# Fitting a nanobody to a charged patch on a plant reductase

How do you bind a surface that mixes long, charged side chains with a tryptophan and a few aliphatic residues? Water already serves the charges well, so a binder that covers them must offer something in return. That is the problem posed by this patch of helix, strand and loop on bifunctional dihydroflavonol 4-reductase/flavanone 4-reductase, an enzyme of plant flavonoid synthesis.

Target sequence: MDQKLESGKVCVTGASGFLASWLIKRLLLSGYHVTGTVRDPGNQKKLAHLWRLDGARERLRLVKADLMEEGSFDDAILGCHGVFHSASPVLKPSSDPKTEILEPAVEGTLNVLCSCKKNPSLRRVVLTSSSSAVRVLHS

Starting nanobody (VHH): EVQLVESGGGLVQAGGSLRLSCVASGIIDEGDYLAWYRQPPGNERDWVATIQRGYTNYADSVKGRFTVSRDNAKNTLYLQMNSLEPEDTATYYCWDPFEDIWGQGTLVTVSS

The two are predicted to dock like this:
């Protein structure tokens, strides 16, 4: 398939997440080719709904990537014109939110941004954050 | 309407190789997300590998030893299994999530 003749190609990190799933649905309906990242491509129960979205058969790809692993997003982001970063680490409740929530979230974001720097076609990066992380930073 | 039939399983000694095939009765196209799973005796099915448009992913336990591929002209998905270990003993299934169908499975037994 010649990607030059179609709507843009977009990467959505954390594709099985609540927000990401809804965003992927909207992107597919708008004609984009979407590469979603997931930690566990074999998690049929969490992923089955993505494969049944309108346009998914034609334009959705799921790629394994781990937020805490440097370089793991390189393949997913390669060739994309935009990246929506919605993946976040899964964290337990914590008495030290800076160390156990903010630092892993920052490290994960930096890993994704490093992969973005390797992609010369990339025109836009959208960072989405959980409301929990935003509240900690602003309170 | 689409049926998946696995074949190529058998008994093999550790260190050996097998190639599994999964033949679809309907049309498989480039966009299909197709997967291999395996079910060890007495356990649940575990994911093995996926392929979509030539992009592949593997479970860590098989990476470097197994290769998934497809031949769209033959409506066939393949799993090349090298350096087999007794822990690879399982019934192997292919799965098409778009139709939510599974094959009947092919048994692979790896003896030490």
């Amino acid at each position: 398939m010649d990607q030059k003749l179609e709507s843009g190609k977009v990467c959505v990190t954390g594709a099985s997440g609540f927000l990401a799933s809804w965003l992927i649905k909207r992107l597919l309906l708008s004609g984009y080719h979407v590469t979603g990242t997931v930690r566990d491509p074999g998690n049929q129960k969490k992923l089955a709904h993505l494969w049944r979205l309108d346009g998914a058969r034609e334009r959705l790809r799921l790629v394994k990537a781990d937020l805490m692993e440097e370089g793991s997003f390189d393949d997913a982001i390669l060739g994309c014109h935009g990246v929506f970063h919605s993946a976040s680490p899964v964290l337990k409740p914590s008495s030290d939110p800076k160390t156990e929530i903010l630092e892993p979230a920052v490290e994960g974001t930096l890993n994704v941004l490093c992969s973005c720097k390797k992609n010369p076609s990339l025109r836009r990066v959208v960072l989405t954050s959980s409301s929990s992380a935003v509240r900690v930073l602003h309170s | 309407e689409v049926q998946l039939v696995e074949s190529g399983g058998g008994l093999v000694q550790a260190g050996g190789s097998l190639r599994l095939s999964c033949v679809a009765s309907g049309i498989i196209d480039e966009g299909d997300y197709l997967a291999w799973y395996r079910q060890p005796p007495g356990n649940e099915r575990d994911w093995v590998a996926t392929i979509q448009r030539g992009y592949t992913n593997y479970a860590d336990s098989v990476k470097g030893r197994f290769t998934v591929s497809r031949d769209n002209a033959k409506n066939t998905l393949y799993l090349q299994m090298n350096s087999l270990e007794p822990e690879d003993t399982a019934t192997y299934y292919c799965w098409d999530p778009f139709e939510d169908i599974w094959g009947q499975g092919t048994l692979v037994t790896v003896s030490s």

All structures and binding effects here are computed rather than measured, and may be mistaken. Residues are numbered sequentially along each chain, without an antibody numbering scheme. Each round alters the current lead and is compared with it. The first lead is the starting nanobody, which has no reliable modelled position on the target.

## 1. Does Y58K/E99D compromise binding?

No, predicted binding is about the same. The binder trades a CDR2 tyrosine for a positive lysine, and an acidic CDR3 side chain loses one carbon. Neither design can be placed confidently on the target, so there are no contacts to compare. The lead stays.

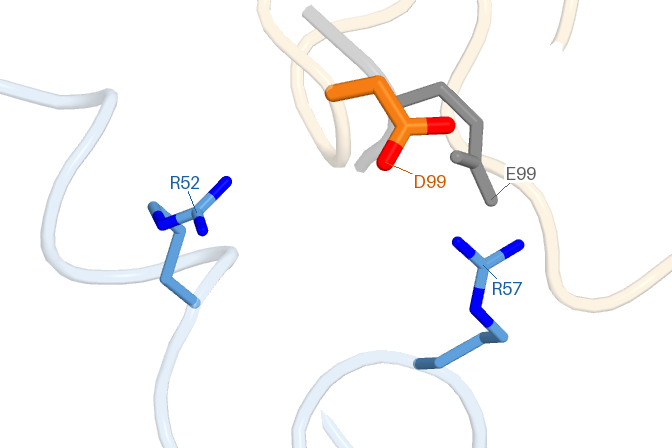
E99D near target R52 and R57, with the old side chain gray, the new one orange and target residues blue. Throughout, dashed lines are the polar contacts of just the one model drawn; the text goes by what most predictions agree on, which may be fewer bonds.

## 2. Is D32Q/Y55D a gain-of-affinity pair?

No, computed affinity is essentially unchanged. CDR1 loses a negative charge, while CDR2 gains one in place of an aromatic ring. The complex remains too uncertain to interpret, and neither substitution is kept.

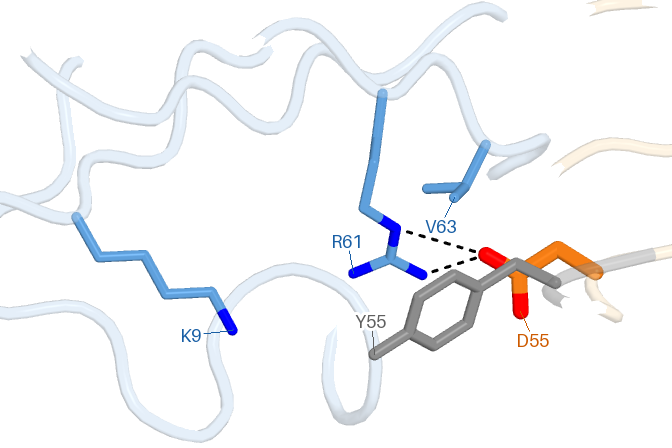
Y55D beside target K9, R61 and V63.

## 3. Would Y55K/D100S hurt the binder's grip on the target?

Yes, it is predicted to weaken binding. Adding lysine to CDR2 and removing aspartate from CDR3 both make the binder more positive. That may suit a site rich in arginine and lysine poorly, but without a dependable structure this is a guess. The pair is dropped.

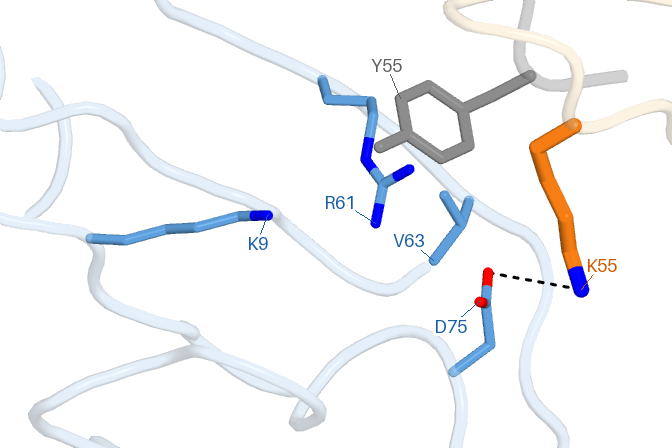
Y55K with target K9, R61, V63 and D75.

## 4. Does P97A compromise binding?

It doesn't; predicted binding strengthens. The nanobody now takes a well-defined position, with A97 in CDR3 resting against target W51. Proline restricts the backbone and has no amide hydrogen, so alanine may let the loop settle against the tryptophan. This variant becomes the current lead.

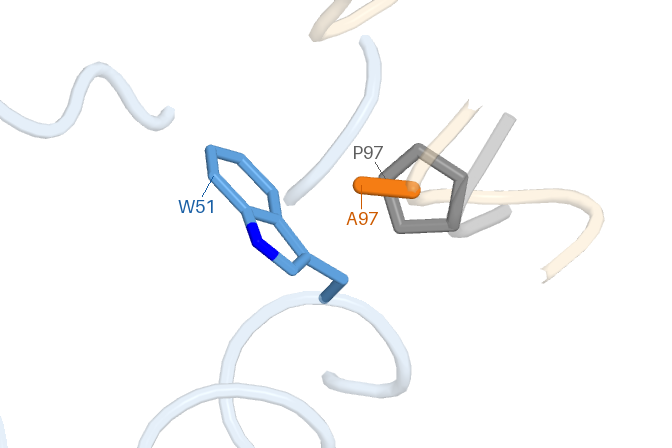
P97A next to target W51.

## 5. Is W95I a gain-of-affinity substitution?

No, it reduces predicted affinity. Binder W95, at the base of CDR3, lies against target Q44, and with isoleucine the placement becomes uncertain again. A small, branched side chain probably cannot replace the broad face of the indole ring. W95 stays.

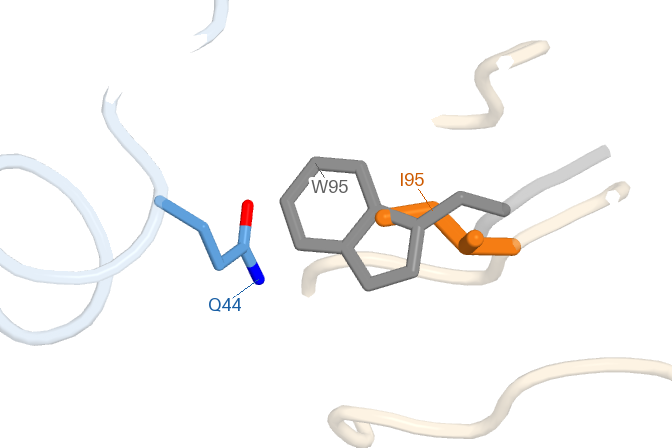
W95I beside target Q44.

## 6. Would D29V/N57R loosen the binder's grip?

Yes, modelled binding is far weaker. In the lead, CDR1's D29 only grazes target R57, while CDR2's N57 sits against target V63 and K64 and hydrogen-bonds to the K64 backbone. The variant has no convincing fit and is discarded. A long, positive arginine beside that lysine seems the likelier culprit, though the substitutions are not tested separately.

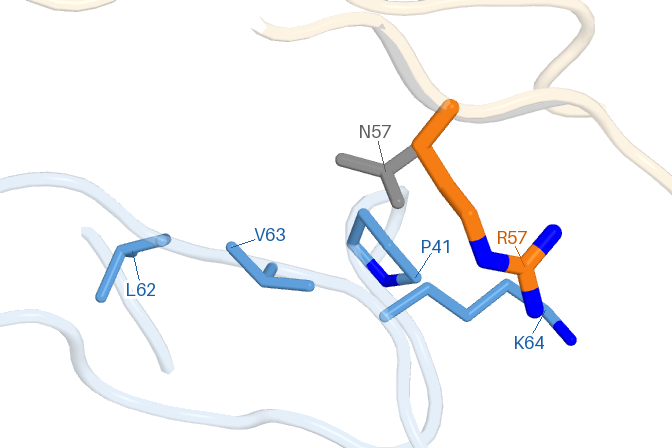
N57R laid onto the earlier design's pose, near target P41, L62, V63 and K64.

## 7. Does D32E compromise binding?

No, binding is predicted to stay intact. This CDR1 residue forms a salt bridge with target R57 as either aspartate or glutamate, suggesting that the pairing tolerates an extra carbon. Elsewhere, binder Q52 stops packing against target R61. With no net gain, the lead keeps D32.

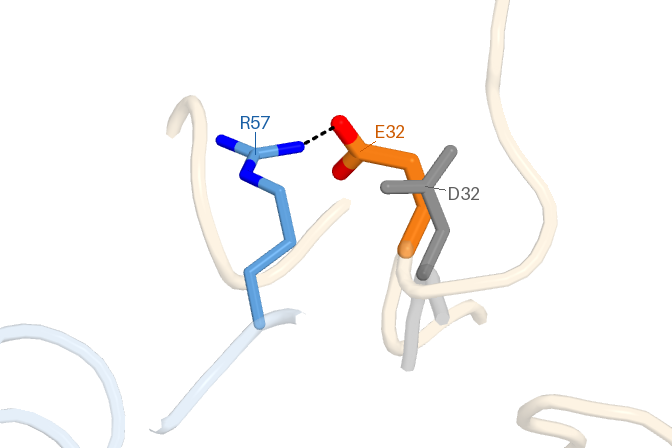
D32E alongside target R57.

## 8. Does Y33F/F98N bring a gain in affinity?

No, expected affinity is about level. In CDR1, phenylalanine meets target W51 as tyrosine does. In CDR3, F98 covers target W51, A56 and R57, whereas asparagine keeps only W51 but adds a hydrogen bond to its backbone, perhaps offsetting the lost surface.

Binder D29 and N57 also gain packing against target R57 and P41 respectively, while binder Y37 loses its packing against target Q44. The lead is unchanged.

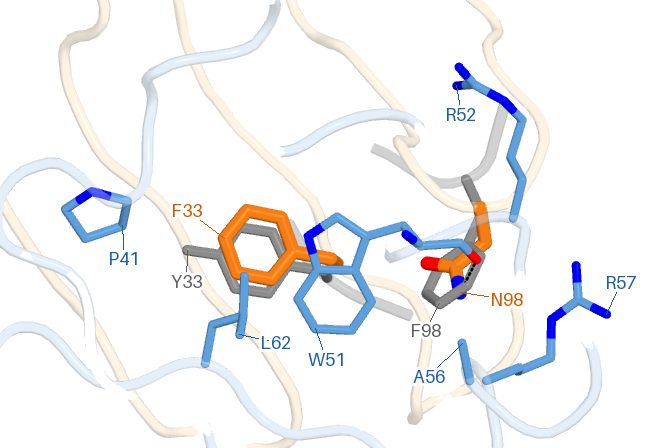
Y33F/F98N among target P41, W51, R52, A56, R57 and L62.

## 9. Would Y33L/F98V hurt the binder's hold?

Yes, predicted binding falls sharply. Two binder rings that rest on target W51 become branched aliphatic groups, and the complex loses its defined arrangement. Hydrophobicity alone appears insufficient here: valine offers neither phenylalanine's reach nor asparagine's side-chain hydrogen bonding. Leucine may share the blame, and both are dropped.

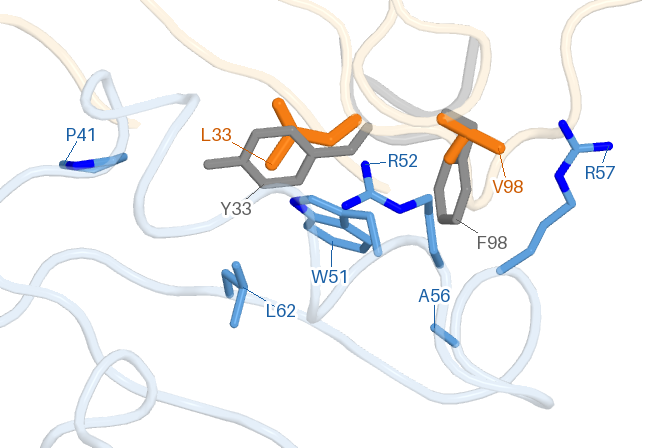
Y33L/F98V with target W51, A56, R57 and their neighbours.

## 10. Does Q52Y compromise binding?

Yes, severely, according to the prediction. Binder Q52 in CDR2 nestles against target W51 and R61 and hydrogen-bonds to the backbone of target L60. With tyrosine, no trustworthy complex emerges. Its rigid ring is probably too bulky for a spot that suits a slim, flexible amide, and Q52 stays.

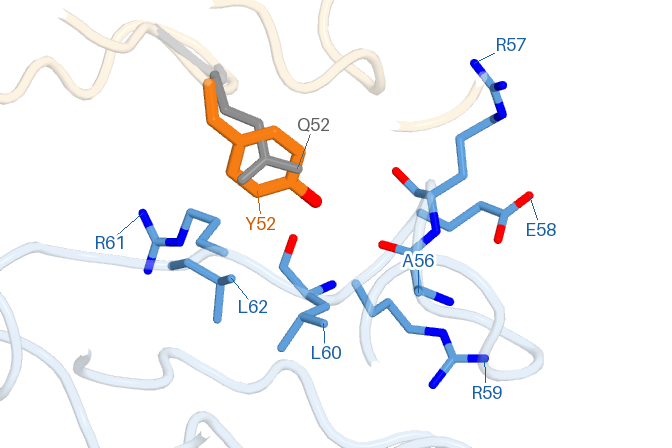
Q52Y laid onto the earlier design's pose, beside target residues A56 through L62.

## 11. Is G31N/R53D a gain-of-affinity pair?

Yes, computed affinity improves. In CDR2, R53 leans on target E58 and hydrogen-bonds to the backbone of target R57 and E58. Aspartate instead packs against target R61 and forms a salt bridge with it. In CDR1, G31 merely brushes target R57, and asparagine brushes E58 as well.

Charge reversal near the target's arginines is a plausible explanation, although its effect is not isolated. Both substitutions enter the current lead.

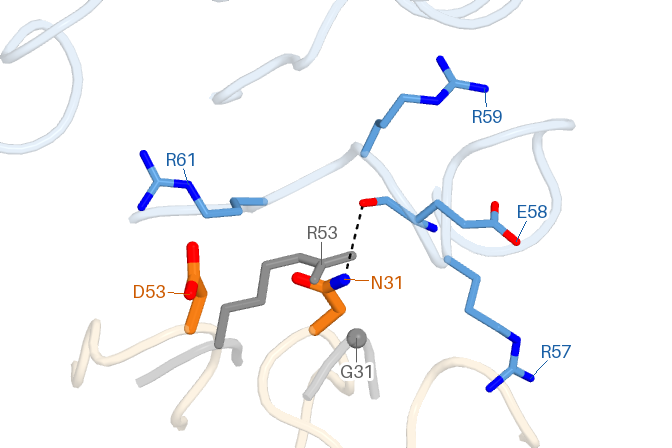
G31N/R53D near target R57, E58, R59 and R61.

## 12. Would D32E/Y33R hurt the binder's grip?

Yes, binding is expected to be much weaker. In the lead's CDR1, D32 pairs with target R57, and Y33 lies against target W51 and L62. The variant cannot be positioned reliably and is set aside. Since D32E alone is tolerated on an earlier lead, suspicion falls on the arginine, which would bring a charge to a hydrophobic patch.

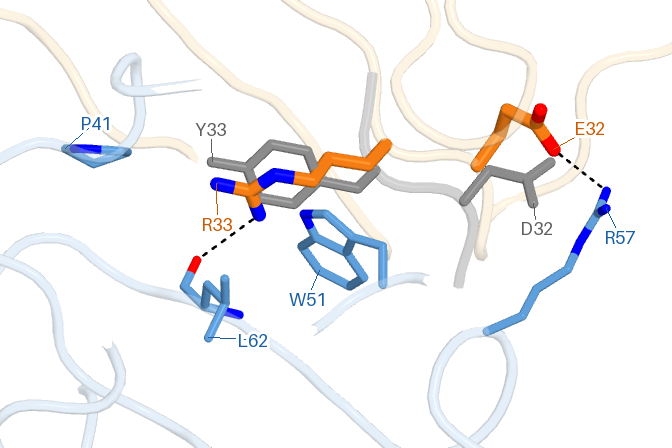
D32E/Y33R with target P41, W51, R57 and L62.

## 13. Does N31W/Q52Y compromise binding?

Yes, the predicted loss is large. Binder N31 only skims target R57 and E58, but Q52 now hydrogen-bonds to the backbone of target L60 and L62 while resting on R61. The variant has no clear placement. Q52Y is damaging alone in round 10 and could explain this result, so we learn little about the tryptophan. Neither is kept.

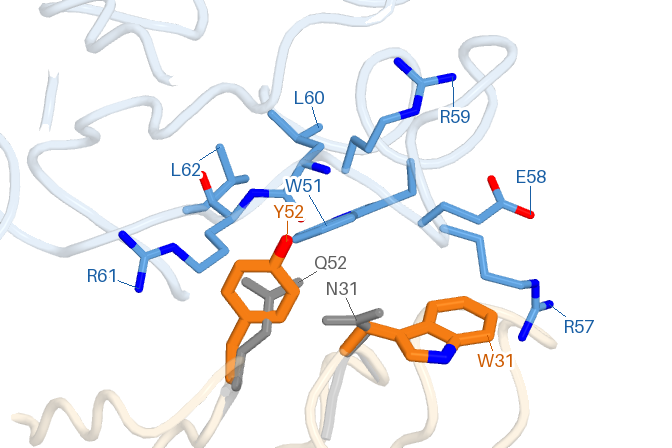
N31W/Q52Y laid onto the earlier design's pose, near target W51 and R57 through L62.

## 14. Is Y58F a gain-of-affinity substitution?

No, modelled affinity hardly moves. With or without its hydroxyl, this CDR2 ring makes only glancing contact with target K64, so the hydroxyl seems dispensable. Binder Y55 loses its packing against target D75 at no evident cost. The lead stays as it is.

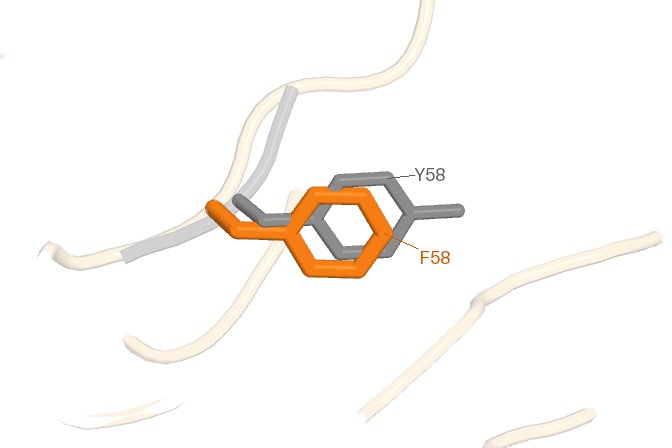
Y58F, with no target residue close enough to be drawn.

## 15. Would Y58W weaken the binder's hold?

No, it is predicted to improve it, and W58 joins the current lead. Like tyrosine, tryptophan scarcely reaches target K64, so the contacts do not explain the gain.

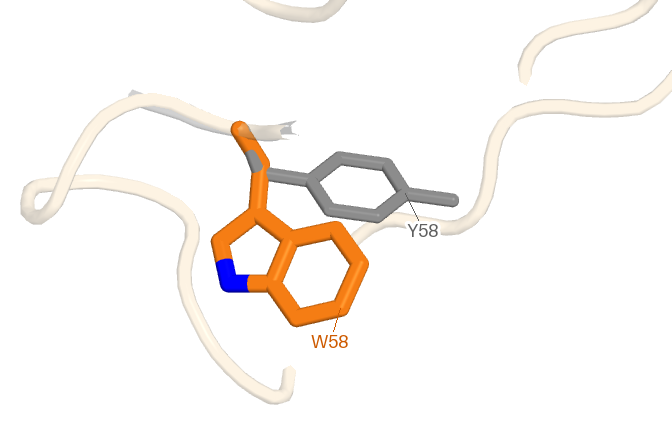
Y58W, with no target residue near enough to appear.

## 16. Does G54R/N57S compromise binding?

It doesn't; computed binding is stronger. Binder G54 has no steady target contact, whereas arginine reaches target D75 with a salt bridge and a hydrogen bond to its backbone, despite coming close to the positive target K9. Also in CDR2, serine preserves asparagine's packing and backbone hydrogen bond with target K64.

Binder Y55 gains a hydrogen bond to target K9, and binder Y37 loses one to the backbone of target G42. The new polar contacts plausibly outweigh the costs, but credit belongs to the pair, and both are carried forward.

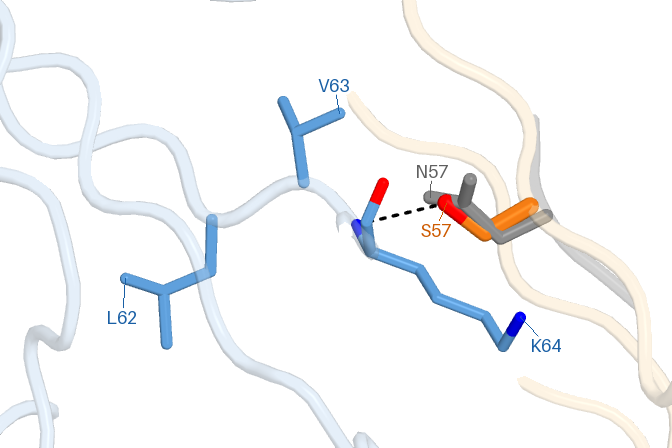
N57S beside target L62, V63 and K64.

## 17. Does Y33A/Y55F raise affinity?

No, predicted affinity holds about steady. Alanine in CDR1 still touches target W51 but gives up L62. Phenylalanine in CDR2 loses the hydrogen bond to target K9, keeps the packing against R61, V63 and D75, and adds T35.

Meanwhile, binder Q52 gains contact with target W51, and binder R54 is no longer close to target K9. These shifts may roughly cancel, and the lead is retained.

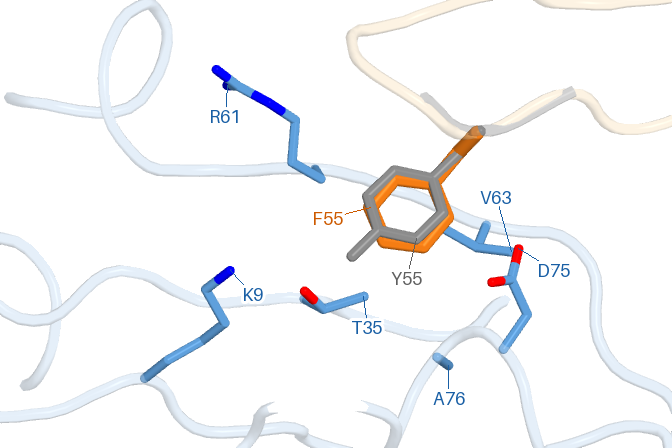
Y55F among target K9, T35, R61, V63, D75 and A76.

## What this target wants from a binder

The best design is the lead from round 16, carrying G31N/R53D/G54R/N57S/Y58W/P97A. It is predicted to bind far better than the start, with a confidently modelled interface.

Final sequence: EVQLVESGGGLVQAGGSLRLSCVASGIIDENDYLAWYRQPPGNERDWVATIQDRYTSWADSVKGRFTVSRDNAKNTLYLQMNSLEPEDTATYYCWDAFEDIWGQGTLVTVSS

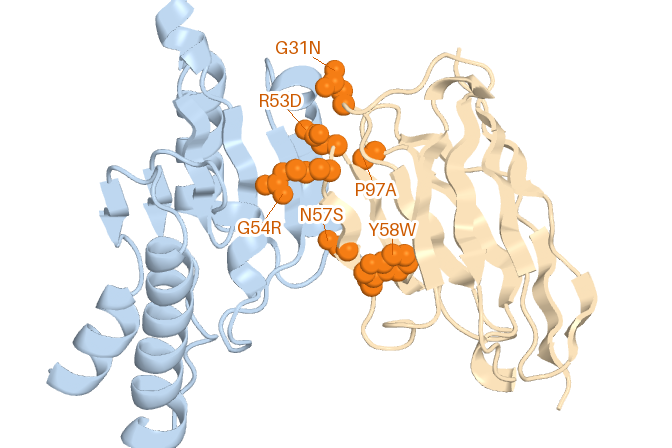
The whole final complex, with the target pale blue, the binder pale orange and side chains that differ from the start as orange spheres.

The predictions favor charges matched locally. Binder D32 and E99 pair with target R57, binder D53 with target R61, binder D60 with target K64, and binder R54 with target D75. Along the target's L60 to K64 strand, they favor slender or small hydrogen-bonding side chains: glutamine at binder position 52, and serine or asparagine at 57.

Packing surrounds these polar contacts. Binder Y33, A97 and F98 gather around target W51, with alanine preferred to proline at 97. A ring at binder position 55 covers target R61 and V63. Binder W95 and framework residues Y37 and W102 meet target Q44, while framework W47 lies against target P41, G42 and K64. Tryptophan is also favored at binder position 58, for reasons that remain unclear.

On the binder, the predictions argue against tyrosine at 52 and isoleucine at 95. Less certainly, because these come in pairs, they disfavor arginine at 33 or 57 and branched aliphatic residues at 33 and 98 together. Yet neither of those rings appears indispensable, since variants with alanine at 33 or asparagine at 98 keep their predicted binding.